Engineer: The target is a nuclear transport factor 2 family protein from Bacillaceae: MSSNKTFFQQFNEAFAKGDINFIIEHVTEDIQWTMVGEPPIKGKVEFSKALETMANGETHELTISNIITDEHTVAVDGIFTMVSQSGDAKRYAFCDVYLLDTLENEKIKQMTSYVITLETNG

The starting binder is a nanobody (VHH), numbered sequentially along its chain: EVQLVESGGGLVRAGGSLRLSCAASLRSPSLVIFRMGWFRQDPGKEREFVAAIFANIDLSSYPDSVKGRFTISKDNARNAVYLQMNNLKPEDTAVYYCAVLVVDLGRDKLYDYWGQGTQVTVSS

Co-folded model of the target and the binder:
């Protein structure tokens, strides 16, 4: 119960700081990652490739609002901030839905990410 | 099955600006661009990440070395990505490479494709 909340805080922080090794360690071989609006990424090899080619150069602030667990499904929502080229913070609302594998230490088998740009007044 | 055409490089004095362009030609309907970006490299040095953007969501990233000076943008109708480079410094001199990460929906595979590079030279 409480271990899921701690783990998902750590997992989302690993994305924020680009800790790819931690992320890959905790997904199944047949992980499917879908950022809604993008084509799905299937398999750990392809998932690793997608993560490695994504820039992790900018640290962003992460605020988690909720971590909701129902059996082997977990939802995490919140806000993260990326630095813009003008010096203004660019903010995003997110909701990630995870399906945990029942057979392999509850590693993540599916991750569906909803990411929505929040307008900063300007 | 993917061809990249880079343009926009050249010689500029310090403090100046350049805009790089990269257009991708996809030769198969099963190919979908996932991410586009720019890298740079001086001879004898390792390739350095410069900027990246997702194809379909407005999420971009930059390293500290170019933050506040460089902006990546996209034109999905043309499968193109642009890099606006402002306040250029001599240390920005490099060959700049366009890179795209493509999903092949028919094979469930990701492929990365790289342009041949465009020279940017920033003089004092």
């Amino acid at each position: 119960m409480s271990s899921n909340k701690t783990f998902f805080q750590q997992f989302n922080e690993a994305f924020a700081k680009g800790d790819i090794n931690f992320i890959i360690e905790h997904v199944t071989e047949d992980i499917q990652w879908t950022m809604v609006g993008e084509p799905p990424i299937k398999g750990k090899v392809e998932f690793s490739k997608a993560l490695e080619t994504m820039a992790n150069g900018e640290t962003h602030e992460l605020t988690i609002s909720n971590i909701i667990t129902d059996e082997h499904t977990v939802a995490v929502d919140g806000i993260f901030t990326m630095v813009s080229q003008s010096g203004d913070a660019k903010r995003y609302a997110f909701c990630d839905v995870y399906l945990l594998d029942t057979l392999e230490n509850e590693k993540i088998k599916q991750m569906t990410s909803y990411v929505i740009t929040l307008e900063t007044n300007g | 099955e993917v061809q990249l055409v880079e343009s926009g490089g050249g010689l500029v004095r310090a403090g100046g600006s350049l805009r790089l362009s990269c257009a991708a030609s996809l030769r198969s309907p099963s190919l979908v661009i996932f991410r586009m970006g720019w890298f740079r490299q001086d001879p004898g040095k390792e390739r350095e990440f410069v900027a990246a953007i997702f194809a379909n969501i407005d999420l971009s990233s930059y390293p500290d070395s170019v933050k506040g000076r460089f902006t990546i943008s996209k034109d999905n109708a043309r499968n193109a990505v642009y890099l606006q480079m402002n306040n250029l410094k001599p240390e920005d001199t490099a060959v700049y490479y366009c890179a795209v990460l493509v999903v092949d929906l028919g094979r469930d595979k990701l492929y990365d494709y790289w342009g041949q590079g465009t020279q940017v030279t920033v003089s004092s």

Analyst: All structures and effects on binding here are computed, not measured, and reflect how a structure prediction model judges the interface.

Engineer: What does N56K+D108G do? In the nanobody, CDR2's N56 hydrogen-bonds to target G37 and E38, and CDR3's D108 forms a salt bridge with target K42.

Analyst: Predicted affinity falls sharply against the starting design, our reference, and the variant has no reliable placement. Disturbing polar contacts in two loops may be too costly, though neither edit can be singled out.

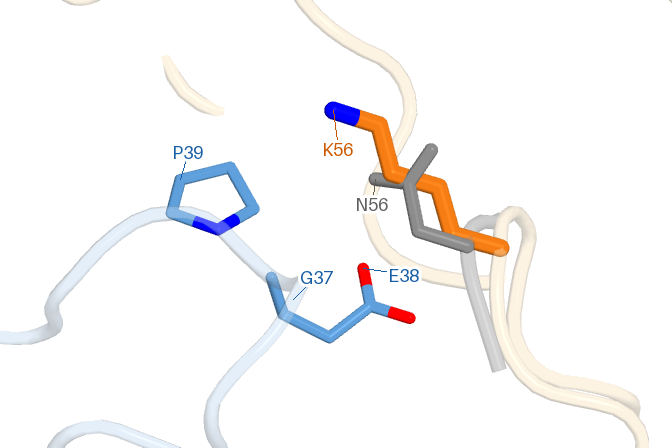
N56K is shown near target G37, E38 and P39, with the old side chain gray, the new one orange and target residues blue. The close-ups each come from a single predicted structure, whose polar contacts are dashed; the text counts only contacts that most of the models share.

Engineer: What about F54E+N56Y? Binder F54 lies against target M35, E38 and M54, near binder N56's hydrogen bonds.

Analyst: The calculation strongly disfavors it and leaves the binding mode uncertain. Glutamate probably suits neither the methionines nor the negative charge of target E38, and tyrosine may crowd that loop.

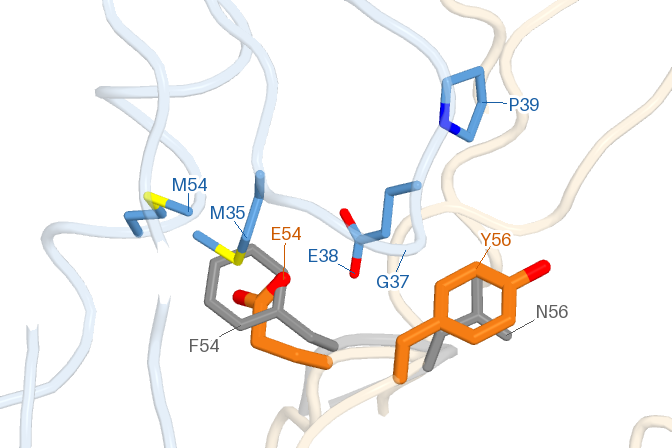
N56Y and F54E are shown with target M35, G37, E38 and M54.

Engineer: And D58N+L110R? Binder D58 pairs with target K90, while binder L110 rests on target I41, E46 and A50.

Analyst: Computed binding goes down steeply, with no trustworthy arrangement of the complex. Plausible costs are the lost charge pair and a long, charged arginine where leucine fitted against the helix.

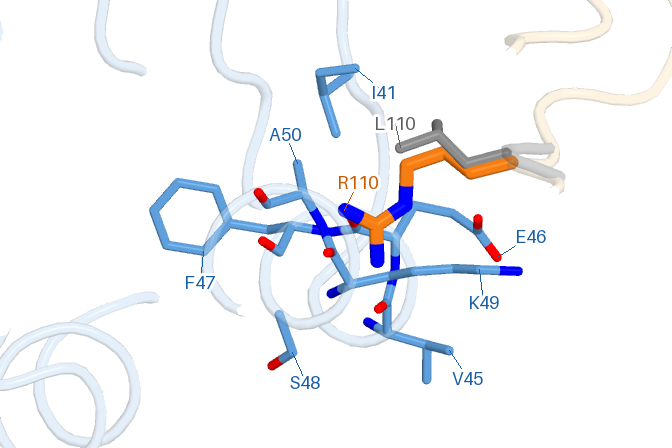
L110R, overlaid on the reference's pose, appears beside target I41, E46 and A50.

Engineer: How does V32Q+L59R fare? Binder V32 touches target P39, and binder L59 sits on target F80, M82 and Y92.

Analyst: Predicted affinity falls. Glutamine still touches P39 and arginine keeps F80 and Y92, but contacts with target M82 and V83 disappear. This greasy patch of sheet likely prefers leucine to a charge, although V32Q may contribute.

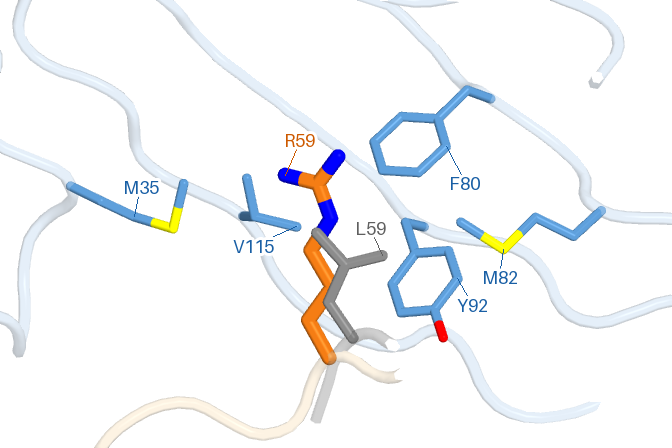
L59R is drawn with target F80, M82 and Y92.

Engineer: L59E+S61W changes that same leucine, plus a binder serine that only grazes target M82. What happens?

Analyst: It is heavily disfavored by the calculation, and no dependable contacts emerge. That again suggests charge is unwelcome on the hydrophobic patch, but tryptophan's bulk could also matter.

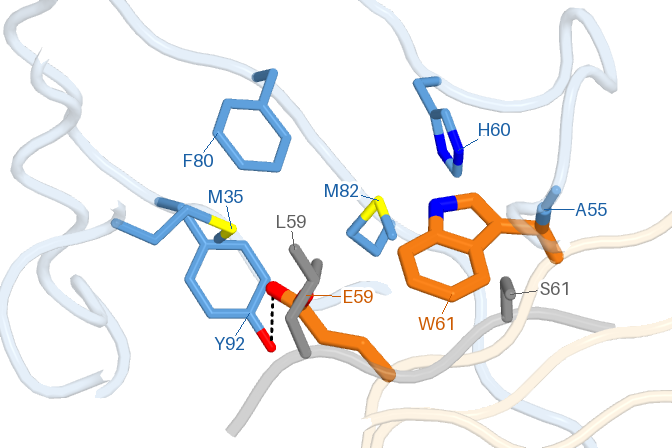
L59E and S61W appear near target F80, M82 and Y92.

Engineer: What of F34V+S61M? CDR1's F34 covers target E38, P39 and I41, and binder S61 has that faint contact with target M82.

Analyst: Computed binding goes up, and this becomes the reference. Valine gives up I41, but methionine settles against M82, while binder R35 gains a salt bridge with target E38. These gains may outweigh the contacts lost, though the credit cannot be divided between the edits.

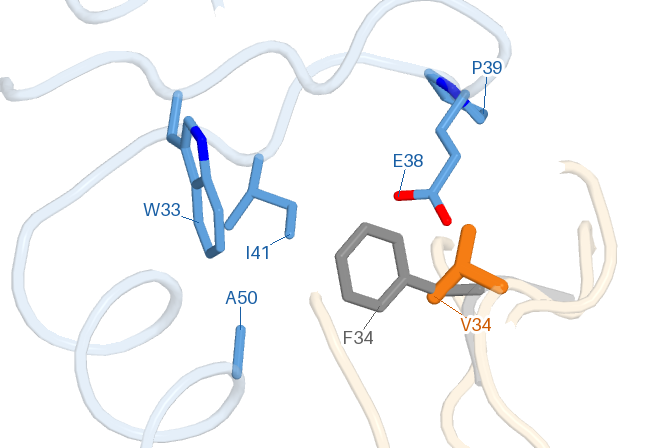
F34V is shown beside target E38, P39 and I41.

Engineer: From there, what about M61S+D112Q? Binder M61 leans on target M82, and binder D112 hardly reaches target K49 and T53.

Analyst: Predicted affinity falls. Serine hydrogen-bonds to the backbone of target M54, glutamine finds no lasting partner, and binder L110 loses its packing against target K49. Reduced packing may explain it in this background, without making either edit harmful in general.

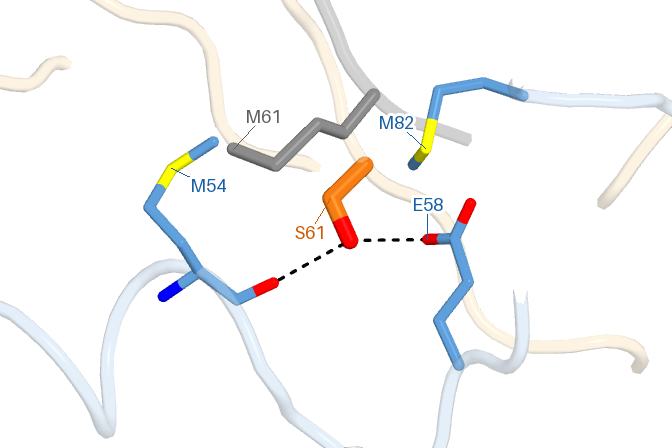
M61S is drawn with target M54, E58 and M82.

Engineer: And V34Y+D58T? Binder V34 touches target E38 and P39, and binder D58 now has a backbone hydrogen bond to target T117.

Analyst: The calculation disfavors it. Tyrosine adds target I41 and threonine keeps the backbone bond, while binder R35 leaves target M54. The contacts explain little, though the missing negative charge or the added tyrosine hydroxyl could matter.

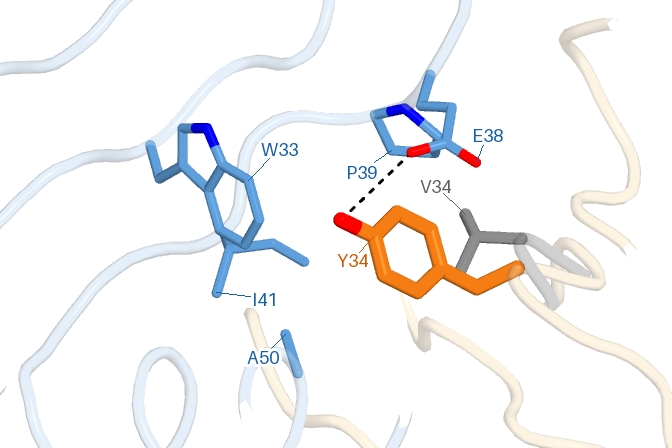
V34Y appears with target E38, P39 and I41.

Engineer: What does R35V+N56L+D58F do? Binder R35 contacts target E38 and M54, binder N56 lies against target G37 and E38, and binder D58 bonds to target T117.

Analyst: Computed binding goes far down, and the nanobody cannot be placed with confidence. Making three polar residues hydrophobic together probably leaves the target's charged groups without partners.

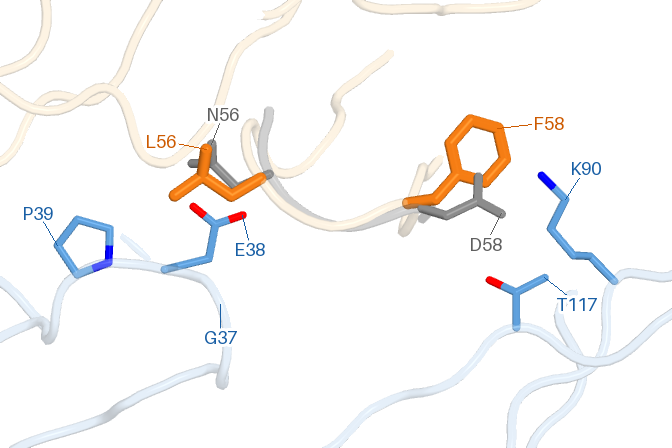
N56L and D58F are shown near target G37, E38, K90 and T117.

Engineer: How about V34F+R35Y+D112Q? The valine touches target E38 and P39, the arginine bridges to E38, and the aspartate skims target K49 and T53.

Analyst: Predicted affinity rises, and all three edits enter the reference. Phenylalanine regains target I41, and tyrosine lies against T53 and hydrogen-bonds to its backbone, while glutamine only brushes it. Binder N56 also recovers hydrogen bonds to target G37 and E38. The two rings plausibly fill the space between the target's loop and helix better.

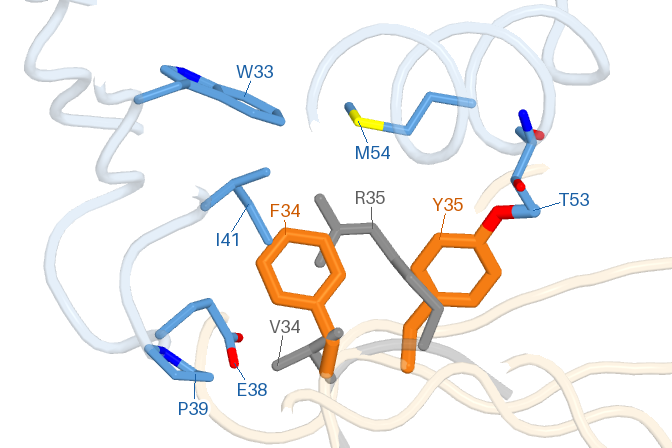
V34F and R35Y are drawn with target E38, P39, I41 and T53.

Engineer: What follows from Y35D+F54L+I57L? Binder Y35 holds target T53, while binder F54 and I57 share target M35 and E38, with F54 also reaching target M54.

Analyst: Computed binding is essentially unchanged, so the reference stays. Aspartate scarcely meets T53, but both leucines keep M35 and E38. Hydrophobic character may count for more than exact shape at those two positions, and the tyrosine's bond looks dispensable.

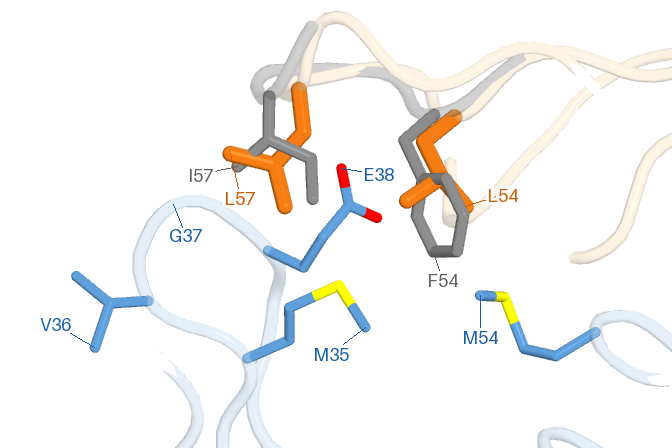
I57L and F54L appear beside target M35, E38 and M54.

Engineer: And Y35L+N56R+M61S? The tyrosine bonds to target T53, the asparagine bonds to target G37 and E38, and the methionine touches target G57 and M82.

Analyst: Predicted affinity holds about level, and the edits are not kept. Leucine still meets T53 and serine meets M82. Arginine retains the backbone bond to E38 and adds a salt bridge, which may compensate for the asparagine's lost bonds.

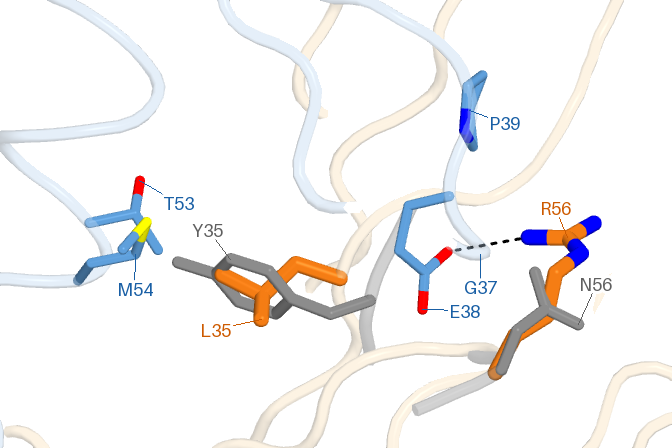
N56R and Y35L are shown with target G37, E38 and T53.

Engineer: What about F34N+D58Y+S60L? Binder F34 covers target E38, P39 and I41, binder D58 engages target K90 and T117, and binder S60 grazes target M82 and Y92.

Analyst: This variant is disfavored by the calculation. Leucine gains a backbone bond to Y92, but asparagine makes only faint contacts, and tyrosine rests on T117 without the salt bridge or hydrogen bonds. Either loss could be responsible.

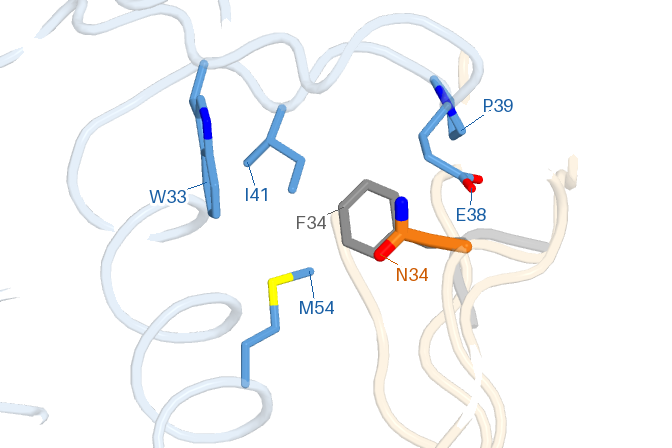
F34N is drawn near target E38, P39, I41 and M54.

Engineer: How does F54L+K109S compare? The phenylalanine lies on target M35, E38 and M54, and the lysine pairs with target E46.

Analyst: Computed binding stays about the same, and the reference stands. Leucine keeps both methionines, while serine hardly reaches E46. That salt bridge seems to add little, perhaps because water competes for the charges.

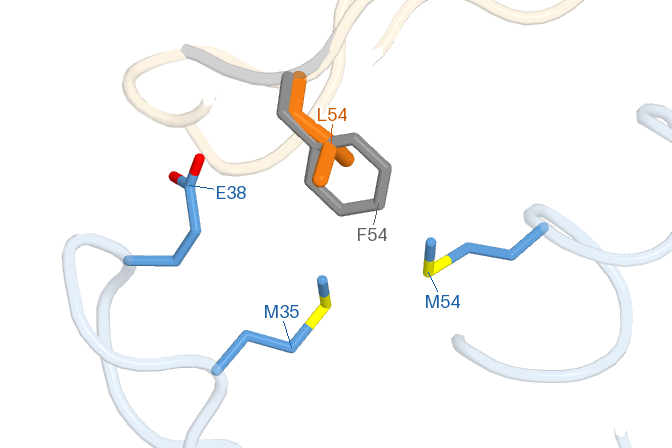
F54L appears with target M35, E38 and M54.

Engineer: And F34M+M61S? Binder F34 sits on target E38, P39 and I41, and binder M61 on target G57 and M82.

Analyst: The calculation favors it, making it the reference. Binder M34 keeps the ring's partners and adds target M54, while binder S61 hydrogen-bonds to target E58. Binder Y35 shifts its hydrogen bond to the target's N56, and binder L59 gains target F80. Flexible methionine may span the loop and helix better, but the serine could share the credit.

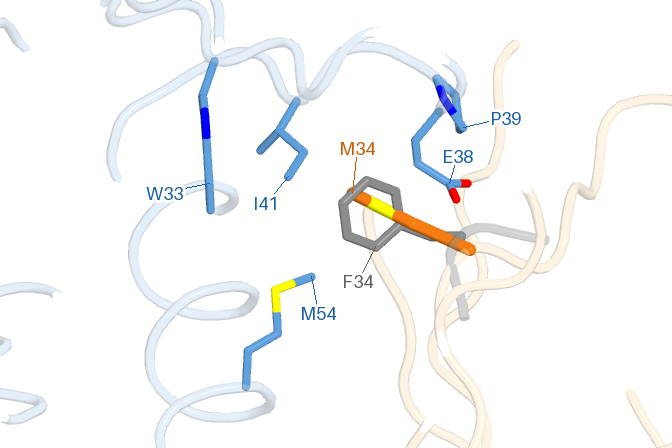
F34M is shown beside target E38, P39, I41 and M54.

Engineer: Which design is best overall?

Analyst: This last reference, whose predicted affinity is far above the start's and whose modelled interface is confident. It carries F34M+R35Y+D112Q, with position 61 back to serine: EVQLVESGGGLVRAGGSLRLSCAASLRSPSLVIMYMGWFRQDPGKEREFVAAIFANIDLSSYPDSVKGRFTISKDNARNAVYLQMNNLKPEDTAVYYCAVLVVDLGRDKLYQYWGQGTQVTVSS

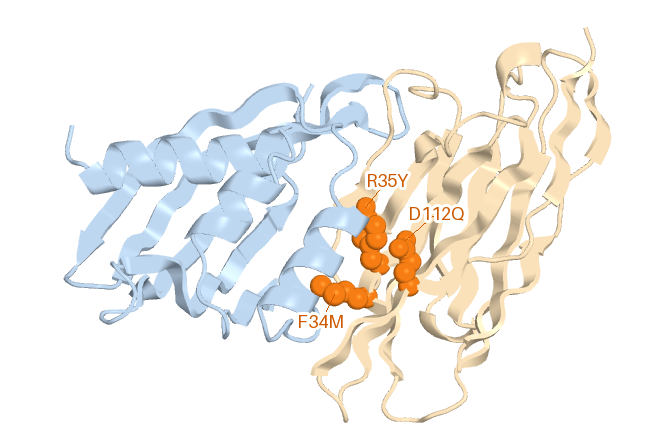
The whole final complex shows the target in pale blue and the binder in pale orange, with side chains that differ from the start as orange spheres.

Engineer: What does this target want from a binder?

Analyst: The predictions favor hydrophobic packing flanked by polar contacts. In CDR1, they favor a hydrophobic residue at 34, with methionine reaching target P39, I41 and M54 in the best design. Tyrosine at 35 suits target T53, though other residues are tolerated.

In CDR2, the favored designs keep hydrophobic side chains at 54 and 57 near target M35 and E38, and leucine at 59 on target F80 and Y92. Position 56 appears to need a hydrogen-bonding partner for target E38, either asparagine or arginine, while aspartate at 58 serves target K90 and T117.

In CDR3, they retain D108 against target K42 and L110 against target I41 and A50, although neither is changed alone. Binder K109 looks replaceable, and the effects at 61 and 112 seem to depend on the accompanying edits.

The calculation disfavors variants that put charge at binder 54, 59 or 110, place asparagine or tyrosine at 34, or remove the aspartate at 58. Each of those cautions is an inference from combined edits.